Interviewer: One isoleucine stands out at this site. It sits in a loop, greasy and exposed, just before a strand whose edge is open to a partner. What is the target, and what meets it?

Designer: The target is a LysR family transcriptional regulator from Micromonospora, possibly one domain of it. The binder is a 64-residue minibinder. Nobody has measured binding here: the structures and the outcomes alike are a model's predictions.

Target: MRLGLPPDGIDRHDESHYSDDCLVMTSQAEPVDIRGYQVNERELQAFVAVAEHGRMDMAARALGYSQPAVSYQIKCLEMTLGTKLFVRTSAGVTLTRSGALMLPSVQAVLTLMRGIKATTADLALAG

Starting binder: SNITIYFFPFDKDGDPRYAVLKIDDKIVAIFDIRKVGNDFEVYEITDKEKYEKVKKEFERKLNQ

Structure prediction before any mutation:
Amino acid sequence: MRLGLPPDGIDRHDESHYSDDCLVMTSQAEPVDIRGYQVNERELQAFVAVAEHGRMDMAARALGYSQPAVSYQIKCLEMTLGTKLFVRTSAGVTLTRSGALMLPSVQAVLTLMRGIKATTADLALAG
Amino acid sequence: SNITIYFFPFDKDGDPRYAVLKIDDKIVAIFDIRKVGNDFEVYEITDKEKYEKVKKEFERKLNQ
């Protein structure tokens, strides 16, 4: 199965609208072959903090956010990516395999974003 | 910051092959996606030649 991506990334709950049963003529009417999903920097920060602390409440304290905000950011990221990044345990949460594979890249991205934000401040003035 | 993750292309089963992480107008990482059982694994593309090949294809599709 795919990464659990929503069918079009826009509507999460609309199966009655799918017209594939109308036998799409396939006359090069190709479906979108590239799909983009916006994610929030806070969602990535929440992901890393939860991975590092193993607990939503400890991650929230480390970030200075409420636990509901951190939990919501994780849910939003998981919905956007179409896969679970954490599983709940009696002691907190642990990474799924997908979460563990993504963690180093997300950490690198957040580090690069600090450098890009300095450059982007210059670009924002140009734009 | 505007962070977008793109998936492309999709095979006949609707499964994506690559993921591209883009921050504002800059590509910061490209991932290969592999199906493992009922799940997917994501691997960062670190080979320069493969990275550039996938990046070119991404930019071509994004511009249509």

Designer: That isoleucine is the target's Ile34. In the starting model, the binder's Tyr6, Phe8, Phe58 and Leu62 gather on it. Next door, the binder's first strand pairs backbone to backbone with target Arg35, Tyr37 and Val39. Other binder strands face the target's helices, around Leu101 to Met113.

Interviewer: Take the first design, V42I with E44N. Binder Val42 only grazes target Leu101 and Met102, while Glu44 hydrogen-bonds to Ser105. Tell me if the pair compromises predicted binding.

Designer: It doesn't; predicted binding is intact, about level with the parent, which stays as it was. Ile42 now rests on Met102, and its backbone hydrogen-bonds to Ser98. Asn44 loses the Ser105 bond and only grazes Leu101. The pose shifts too, so that Phe31 leaves Ser105 and Lys61 gains Ile34. Perhaps the larger greasy side chain at 42 offsets the lost bond.

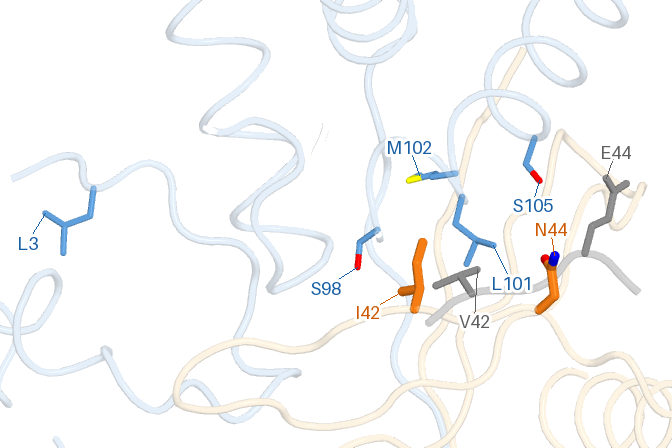
V42I and E44N beside target Leu101, Met102 and Ser105, with the old side chains gray, the new ones orange and the target's residues blue. Throughout, dashed lines are the polar contacts of just the one model drawn; the discussion ignores those that don't recur across predictions.

Interviewer: Next, P9E and K61R. Pro9 lightly touches target Asp33, and Lys61 forms a salt bridge with it. Up, down, or flat: predicted binding after both swaps?

Designer: Flat, so the parent is unchanged. Arg61 keeps the salt bridge, and Glu9 pairs with Asp33 through its backbone. Thr4 loses Tyr37, and Phe10 loses Ile34. Arginine carries the same positive charge as lysine, which probably explains why Asp33 accepts either.

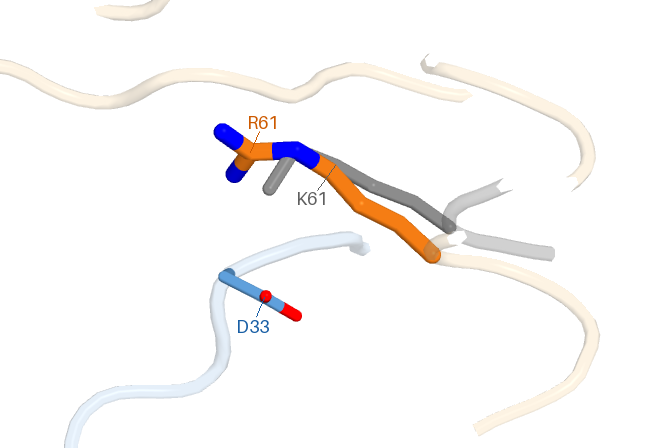
K61R facing target Asp33.

Interviewer: Now I3K with F58L. Ile3 pairs with Val39 through its backbone and rests on Val39, Glu41, Leu44 and Met113; Phe58 covers Ile34. Is this variant predicted to bind the target more strongly?

Designer: No, it appears to bind far more weakly, and the parent stands. The model doesn't settle on a placement, so there are no new contacts to read. A likely factor is lysine's charge among mostly greasy neighbors, but F58L changes the Ile34 patch as well, and the two can't be separated.

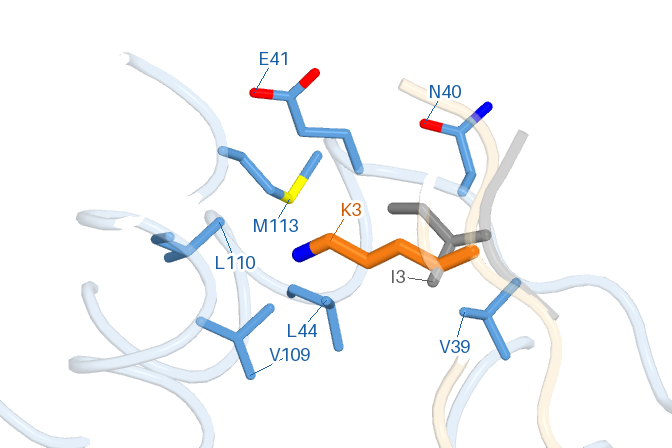
I3K laid onto the parent's pose, near target Val39, Glu41, Leu44 and Met113.

Interviewer: Then S1E and P16K. Ser1 skims target Glu41, Met113 and Lys117, and Pro16 has no lasting contact with the target. Does this compromise predicted binding?

Designer: Yes, it is predicted to be compromised, plainly though not drastically. The parent holds. No reliable arrangement emerges for the variant. Glu1 would bring a second negative charge near Glu41, a possible cost, though Lys117 is also close and P16K may share the blame.

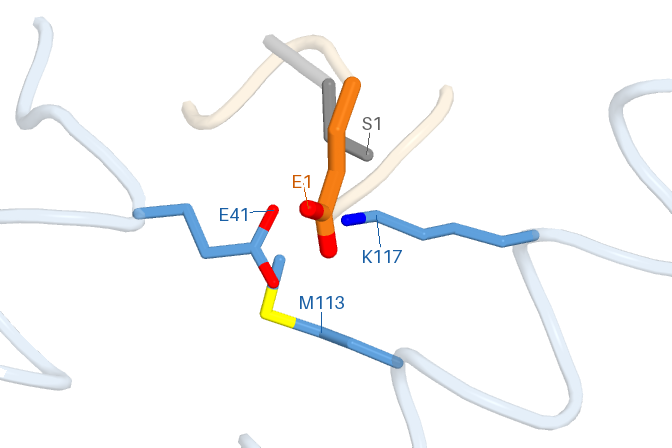
S1E laid onto the parent's pose, near target Glu41, Met113 and Lys117.

Interviewer: I3K comes back, this time with Y6F. Ile3 has the contacts you described, and Tyr6 lies against Ile34 and Gly36. Up, down, or flat for predicted binding?

Designer: Down, plainly, and the parent is kept. Again the modelled placement is too uncertain to give contacts. Lysine's charge in that greasy setting remains the simplest suspect, but Y6F also removes a hydroxyl, and nothing here isolates either swap.

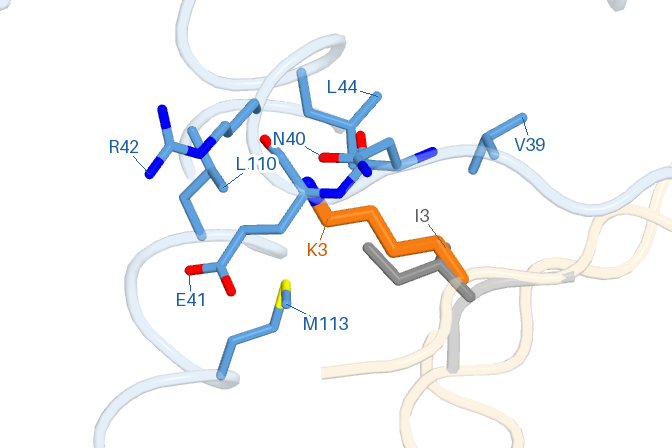
I3K laid onto the parent's pose, near target Val39, Glu41, Leu44 and Met113.

Interviewer: Consider F40Y and V42L. Phe40 rests on target Met1 and Leu3, with a backbone hydrogen bond to Ser98; Val42 grazes Leu101 and Met102. Is the variant predicted to bind more strongly?

Designer: No, it appears comparable, and the parent remains. Tyr40 keeps the backbone bond to Ser98 and adds one to Thr83, while its ring no longer rests on Met1 and Leu3. Leu42 settles on Met102. Leucine is greasy like valine, which may be why position 42 tolerates it.

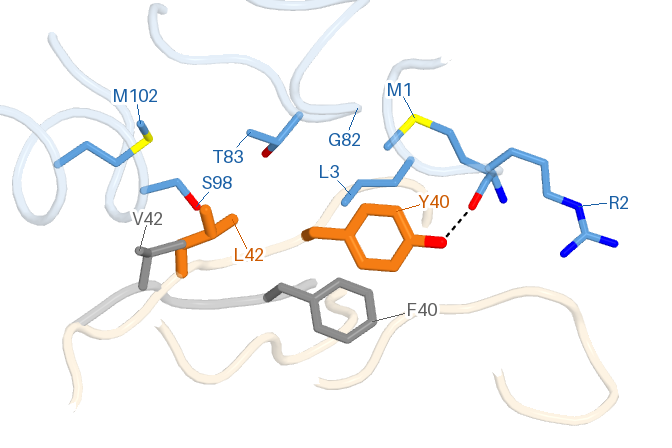
F40Y and V42L near target Met1, Leu3, Thr83, Ser98 and Met102.

Interviewer: What about F8I with D15N? Phe8 sits on Ile34, and Asp15 skims target Met1 and Arg2. Tell me if predicted binding is compromised.

Designer: It isn't; the model has it strengthened, by a plain margin. Both swaps carry forward, so the parent now has Ile8 and Asn15. Ile8 still covers Ile34, and Asn15 has no steady contact. The pose shifts: Phe7 reaches Met102, Phe31 trades Ser105 for Ala108, Val42 meets Pro104, and Ile3 loses Leu44. The fuller contact with the helices may help, but neither swap can claim the credit alone.

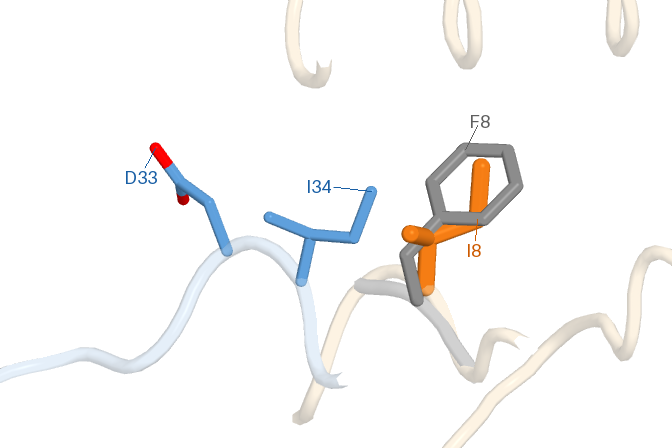
F8I against target Ile34 and Asp33, with the old binder laid onto the new pose.

Interviewer: From that new parent, P9Q and K48E. Pro9 lightly touches Asp33, and Lys48 has no steady target contact. Up, down, or flat?

Designer: Down, by a large predicted margin; the parent stays. The model can't place this variant reliably. The contacts don't explain so large a drop, since neither old residue does much at the interface.

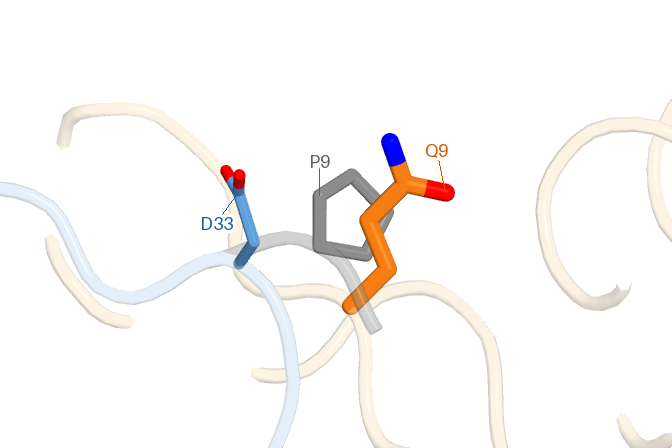
P9Q laid onto the parent's pose, near target Asp33.

Interviewer: P9I with V42R, then. Pro9 is still beside Asp33, and Val42 now rests on Pro104 and Ser105. Is a stronger binder predicted?

Designer: No, it appears to bind far more weakly, so the parent is untouched. No dependable contacts can be listed. Arg42 would put a long, charged side chain where a small greasy one fits, a likely problem, though P9I came along with it.

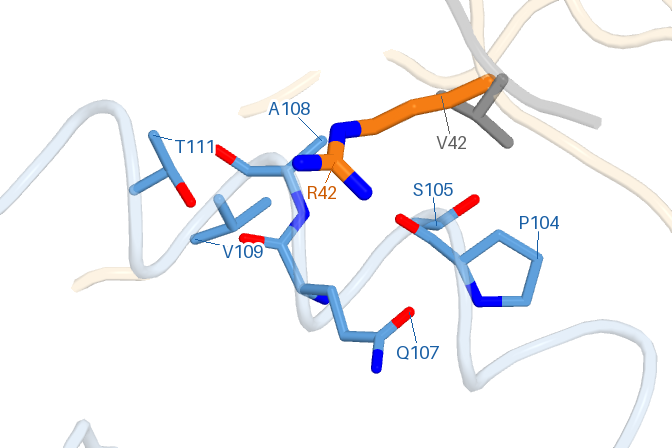
V42R laid onto the parent's pose, near target Pro104, Ser105 and Ala108.

Interviewer: Now I8F, restoring the original phenylalanine, with F10L. Ile8 covers Ile34; Phe10 rests on Val32, Asp33, Ile34 and Arg35. Does the pair compromise predicted binding?

Designer: Yes, plainly, and the parent keeps Ile8 and Phe10. Phe8 does cover Ile34 again. Leu10 pairs with Asp33 through its backbone and touches Arg35, but misses Val32 and Ile34. Elsewhere Ile3 loses Asn40, Phe7 loses Met102 and Phe31 loses Ala108. Leucine's smaller, non-aromatic side chain may cover this loop less well.

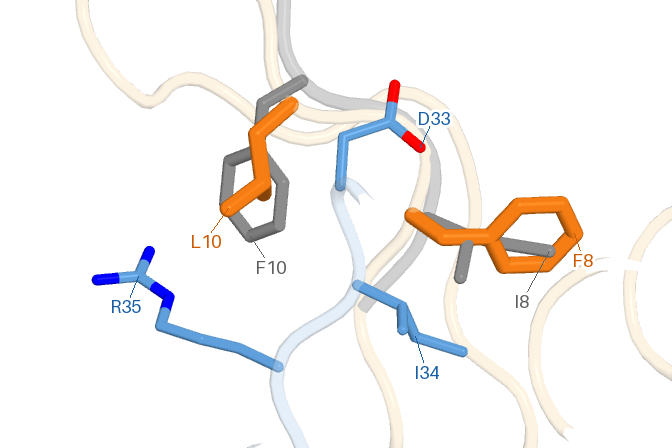
I8F and F10L near target Asp33, Ile34 and Arg35, with the old binder laid onto the new pose.

Interviewer: P9L and F58E next. Pro9 skims Asp33, and Phe58 lies on Ile34. Up, down, or flat for predicted binding?

Designer: Down, and far down; the parent stands. The variant's position is unresolved. Glu58 would set a negative charge against greasy Ile34, a plausible cause, with P9L's share unknown.

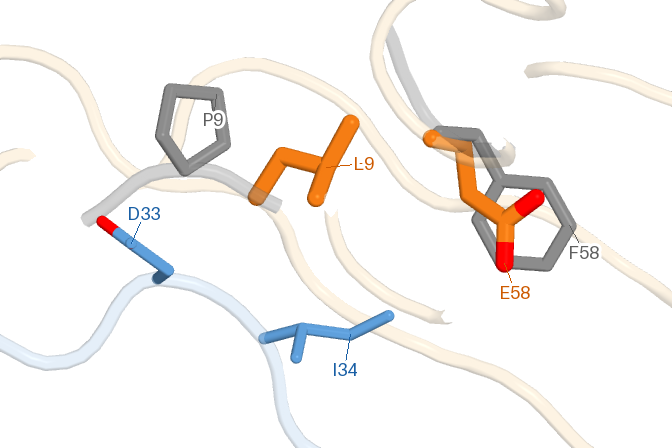
P9L and F58E laid onto the parent's pose, near target Asp33 and Ile34.

Interviewer: I3M with Y6F. Ile3 pairs with Val39 and rests on Val39, Asn40, Glu41 and Met113; Tyr6 touches Ile34 and Gly36. Is this predicted to bind more strongly?

Designer: No, it appears to bind far more weakly, leaving the parent in place. There is no trustworthy new geometry. Methionine is greasy too, so lost greasiness can't be the explanation at position 3, and the contacts don't say which swap matters.

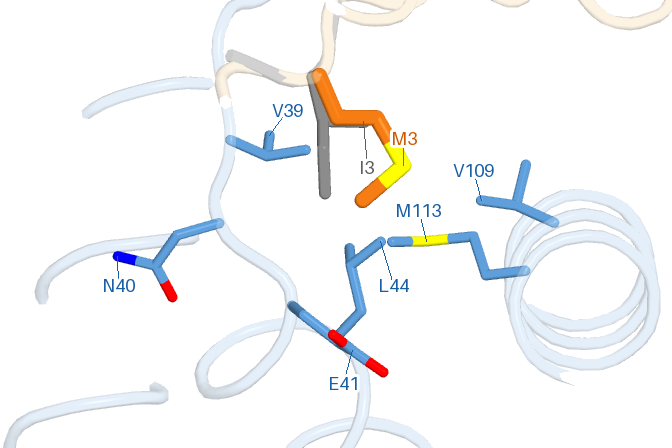
I3M laid onto the parent's pose, near target Val39, Asn40, Glu41 and Met113.

Interviewer: G14A with F40Y. Gly14 doesn't steadily touch the target, and Phe40 now rests on Leu101. Is predicted binding compromised?

Designer: Yes, severely, and neither swap is kept. The model is unsure where this binder sits. F40Y was level with the starting parent when paired with V42L, so tyrosine isn't always harmful there; the contacts leave this drop unexplained.

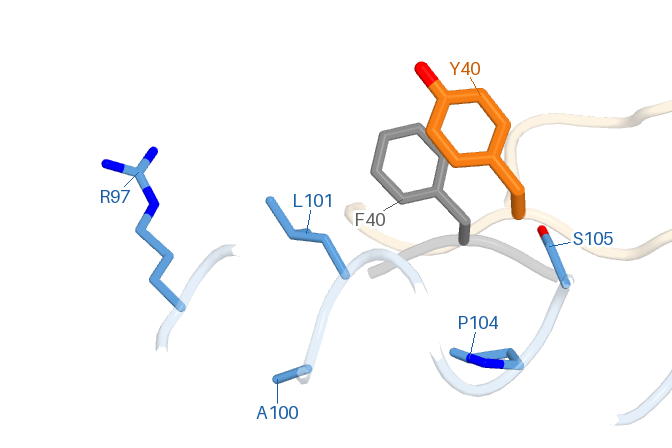
F40Y near target Ala100, Leu101 and Pro104.

Interviewer: A29W and V42D. Ala29 brushes target Leu112, and Val42 rests on Pro104 and Ser105. Up, down, or flat?

Designer: Down, by a wide predicted margin; the parent survives. Its contacts can't be read with confidence. Asp42 would bring charge to a spot that has accepted greasy residues, a likely liability, but tryptophan's bulk at 29 could matter as much.

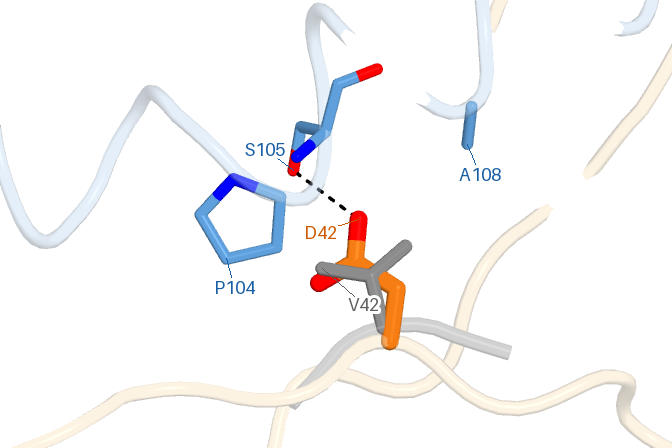
V42D near target Pro104, Ser105 and Ala108.

Interviewer: P16V and F58Y. Pro16 now touches Leu101, and Phe58 covers Ile34. Does the model favor the variant?

Designer: No, it appears to bind far more weakly, and the parent is retained. No firm placement comes out. Tyrosine keeps the ring but adds a polar hydroxyl near Ile34, which may not suit it; P16V is an equally open suspect.

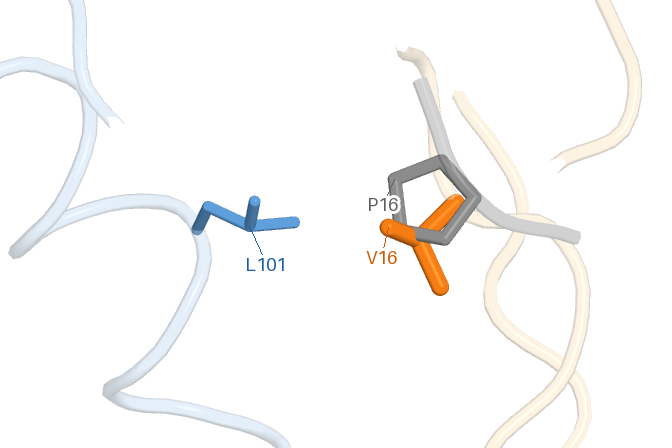
P16V laid onto the parent's pose, near target Leu101.

Interviewer: I3T with E44A. Ile3 still pairs with Val39 and rests on Asn40, Glu41 and Met113; Glu44 now just brushes Leu112. Tell me if that compromises predicted binding.

Designer: Yes, badly, so the parent goes on unchanged. The modelled arrangement isn't dependable. Threonine is smaller and more polar than isoleucine, so it probably fills the space near Met113 less well, though E44A isn't ruled out.

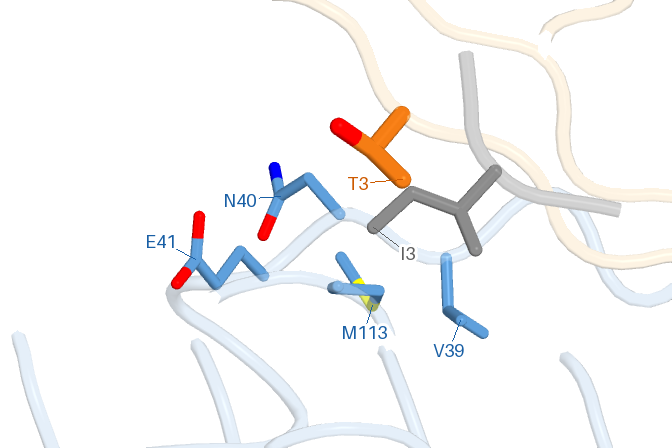
I3T near target Val39, Asn40, Glu41 and Met113.

Interviewer: G14A again, now with E44K. Gly14 has no steady target contact, and Glu44 brushes Leu112. Up, down, or flat?

Designer: Down, sharply, in the prediction; the parent remains. The model reaches no clear placement. Lysine reverses the charge at 44, but the old contact there is so slight that the contacts don't explain the size of the loss.

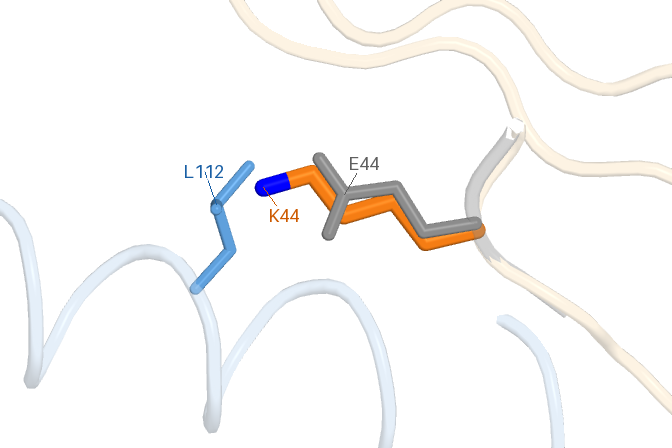
E44K laid onto the parent's pose, near target Leu112.

Interviewer: I8F returns, with R17K. Ile8 covers Ile34, and Arg17 has no steady target contact. Is this variant predicted to bind more strongly?

Designer: Yes, it appears to bind far more strongly, and both swaps join the parent. Phe8 covers Ile34, while Lys17 still has no steady contact. Phe7 gains Ser105, Phe10's backbone hydrogen-bonds to Asp33, and Lys61 stops resting on Asp33. Those modest gains don't fully explain the jump. I8F fared worse alongside F10L, so it can't be credited on its own.

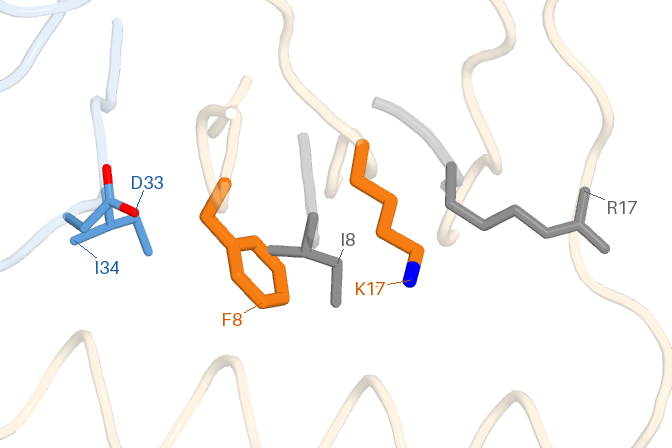
I8F and R17K, with target Asp33 and Ile34.

Interviewer: Which design is the overall best, then?

Designer: This one, predicted to be far better than the start. With Phe8 restored, it differs from the start only by D15N and R17K, neither of which steadily touches the target.

Final binder: SNITIYFFPFDKDGNPKYAVLKIDDKIVAIFDIRKVGNDFEVYEITDKEKYEKVKKEFERKLNQ

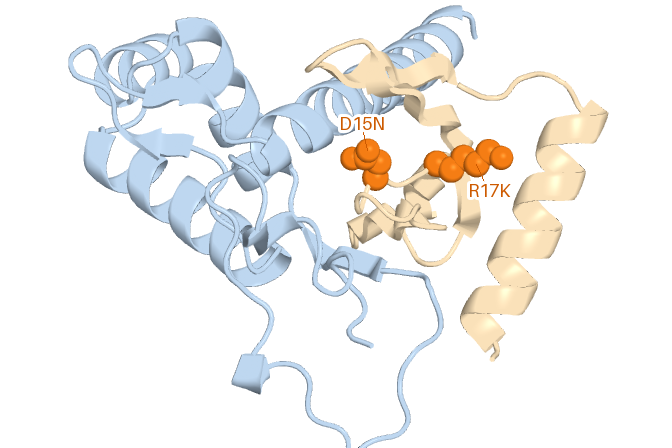
The whole final complex, target pale blue and binder pale orange, with the side chains that differ from the start as orange spheres.

Interviewer: What does this target want from a binder?

Designer: The predictions favor a strand that pairs with Arg35, Tyr37 and Val39, as the backbones of Phe7, Ile5 and Ile3 do. Keep isoleucine at 3: lysine, methionine and threonine all came with losses, though always alongside another swap.

Cover Ile34 with greasy and aromatic side chains: Tyr6, Phe8, Phe58 and Leu62. Position 8 accepts phenylalanine or isoleucine in good designs. Leucine, glutamate and tyrosine at 58 all accompanied large drops, so phenylalanine is the safer choice. Phe10 also looks worth keeping beside Asp33 and Arg35.

Against the helices, place greasy residues: Phe7 by Met102, Phe40 by Leu101, Phe31 by Ala108 and Leu21 by Val109. At 42, by Pro104, valine, isoleucine and leucine are all tolerated, whereas designs with arginine or aspartate fell far, so avoid charge there.

Be wary of G14A, present in two large drops, even though Gly14 makes no steady contact. And don't judge a swap by its contacts alone: the best design's two lasting changes lie away from the modelled interface, and why they help remains open.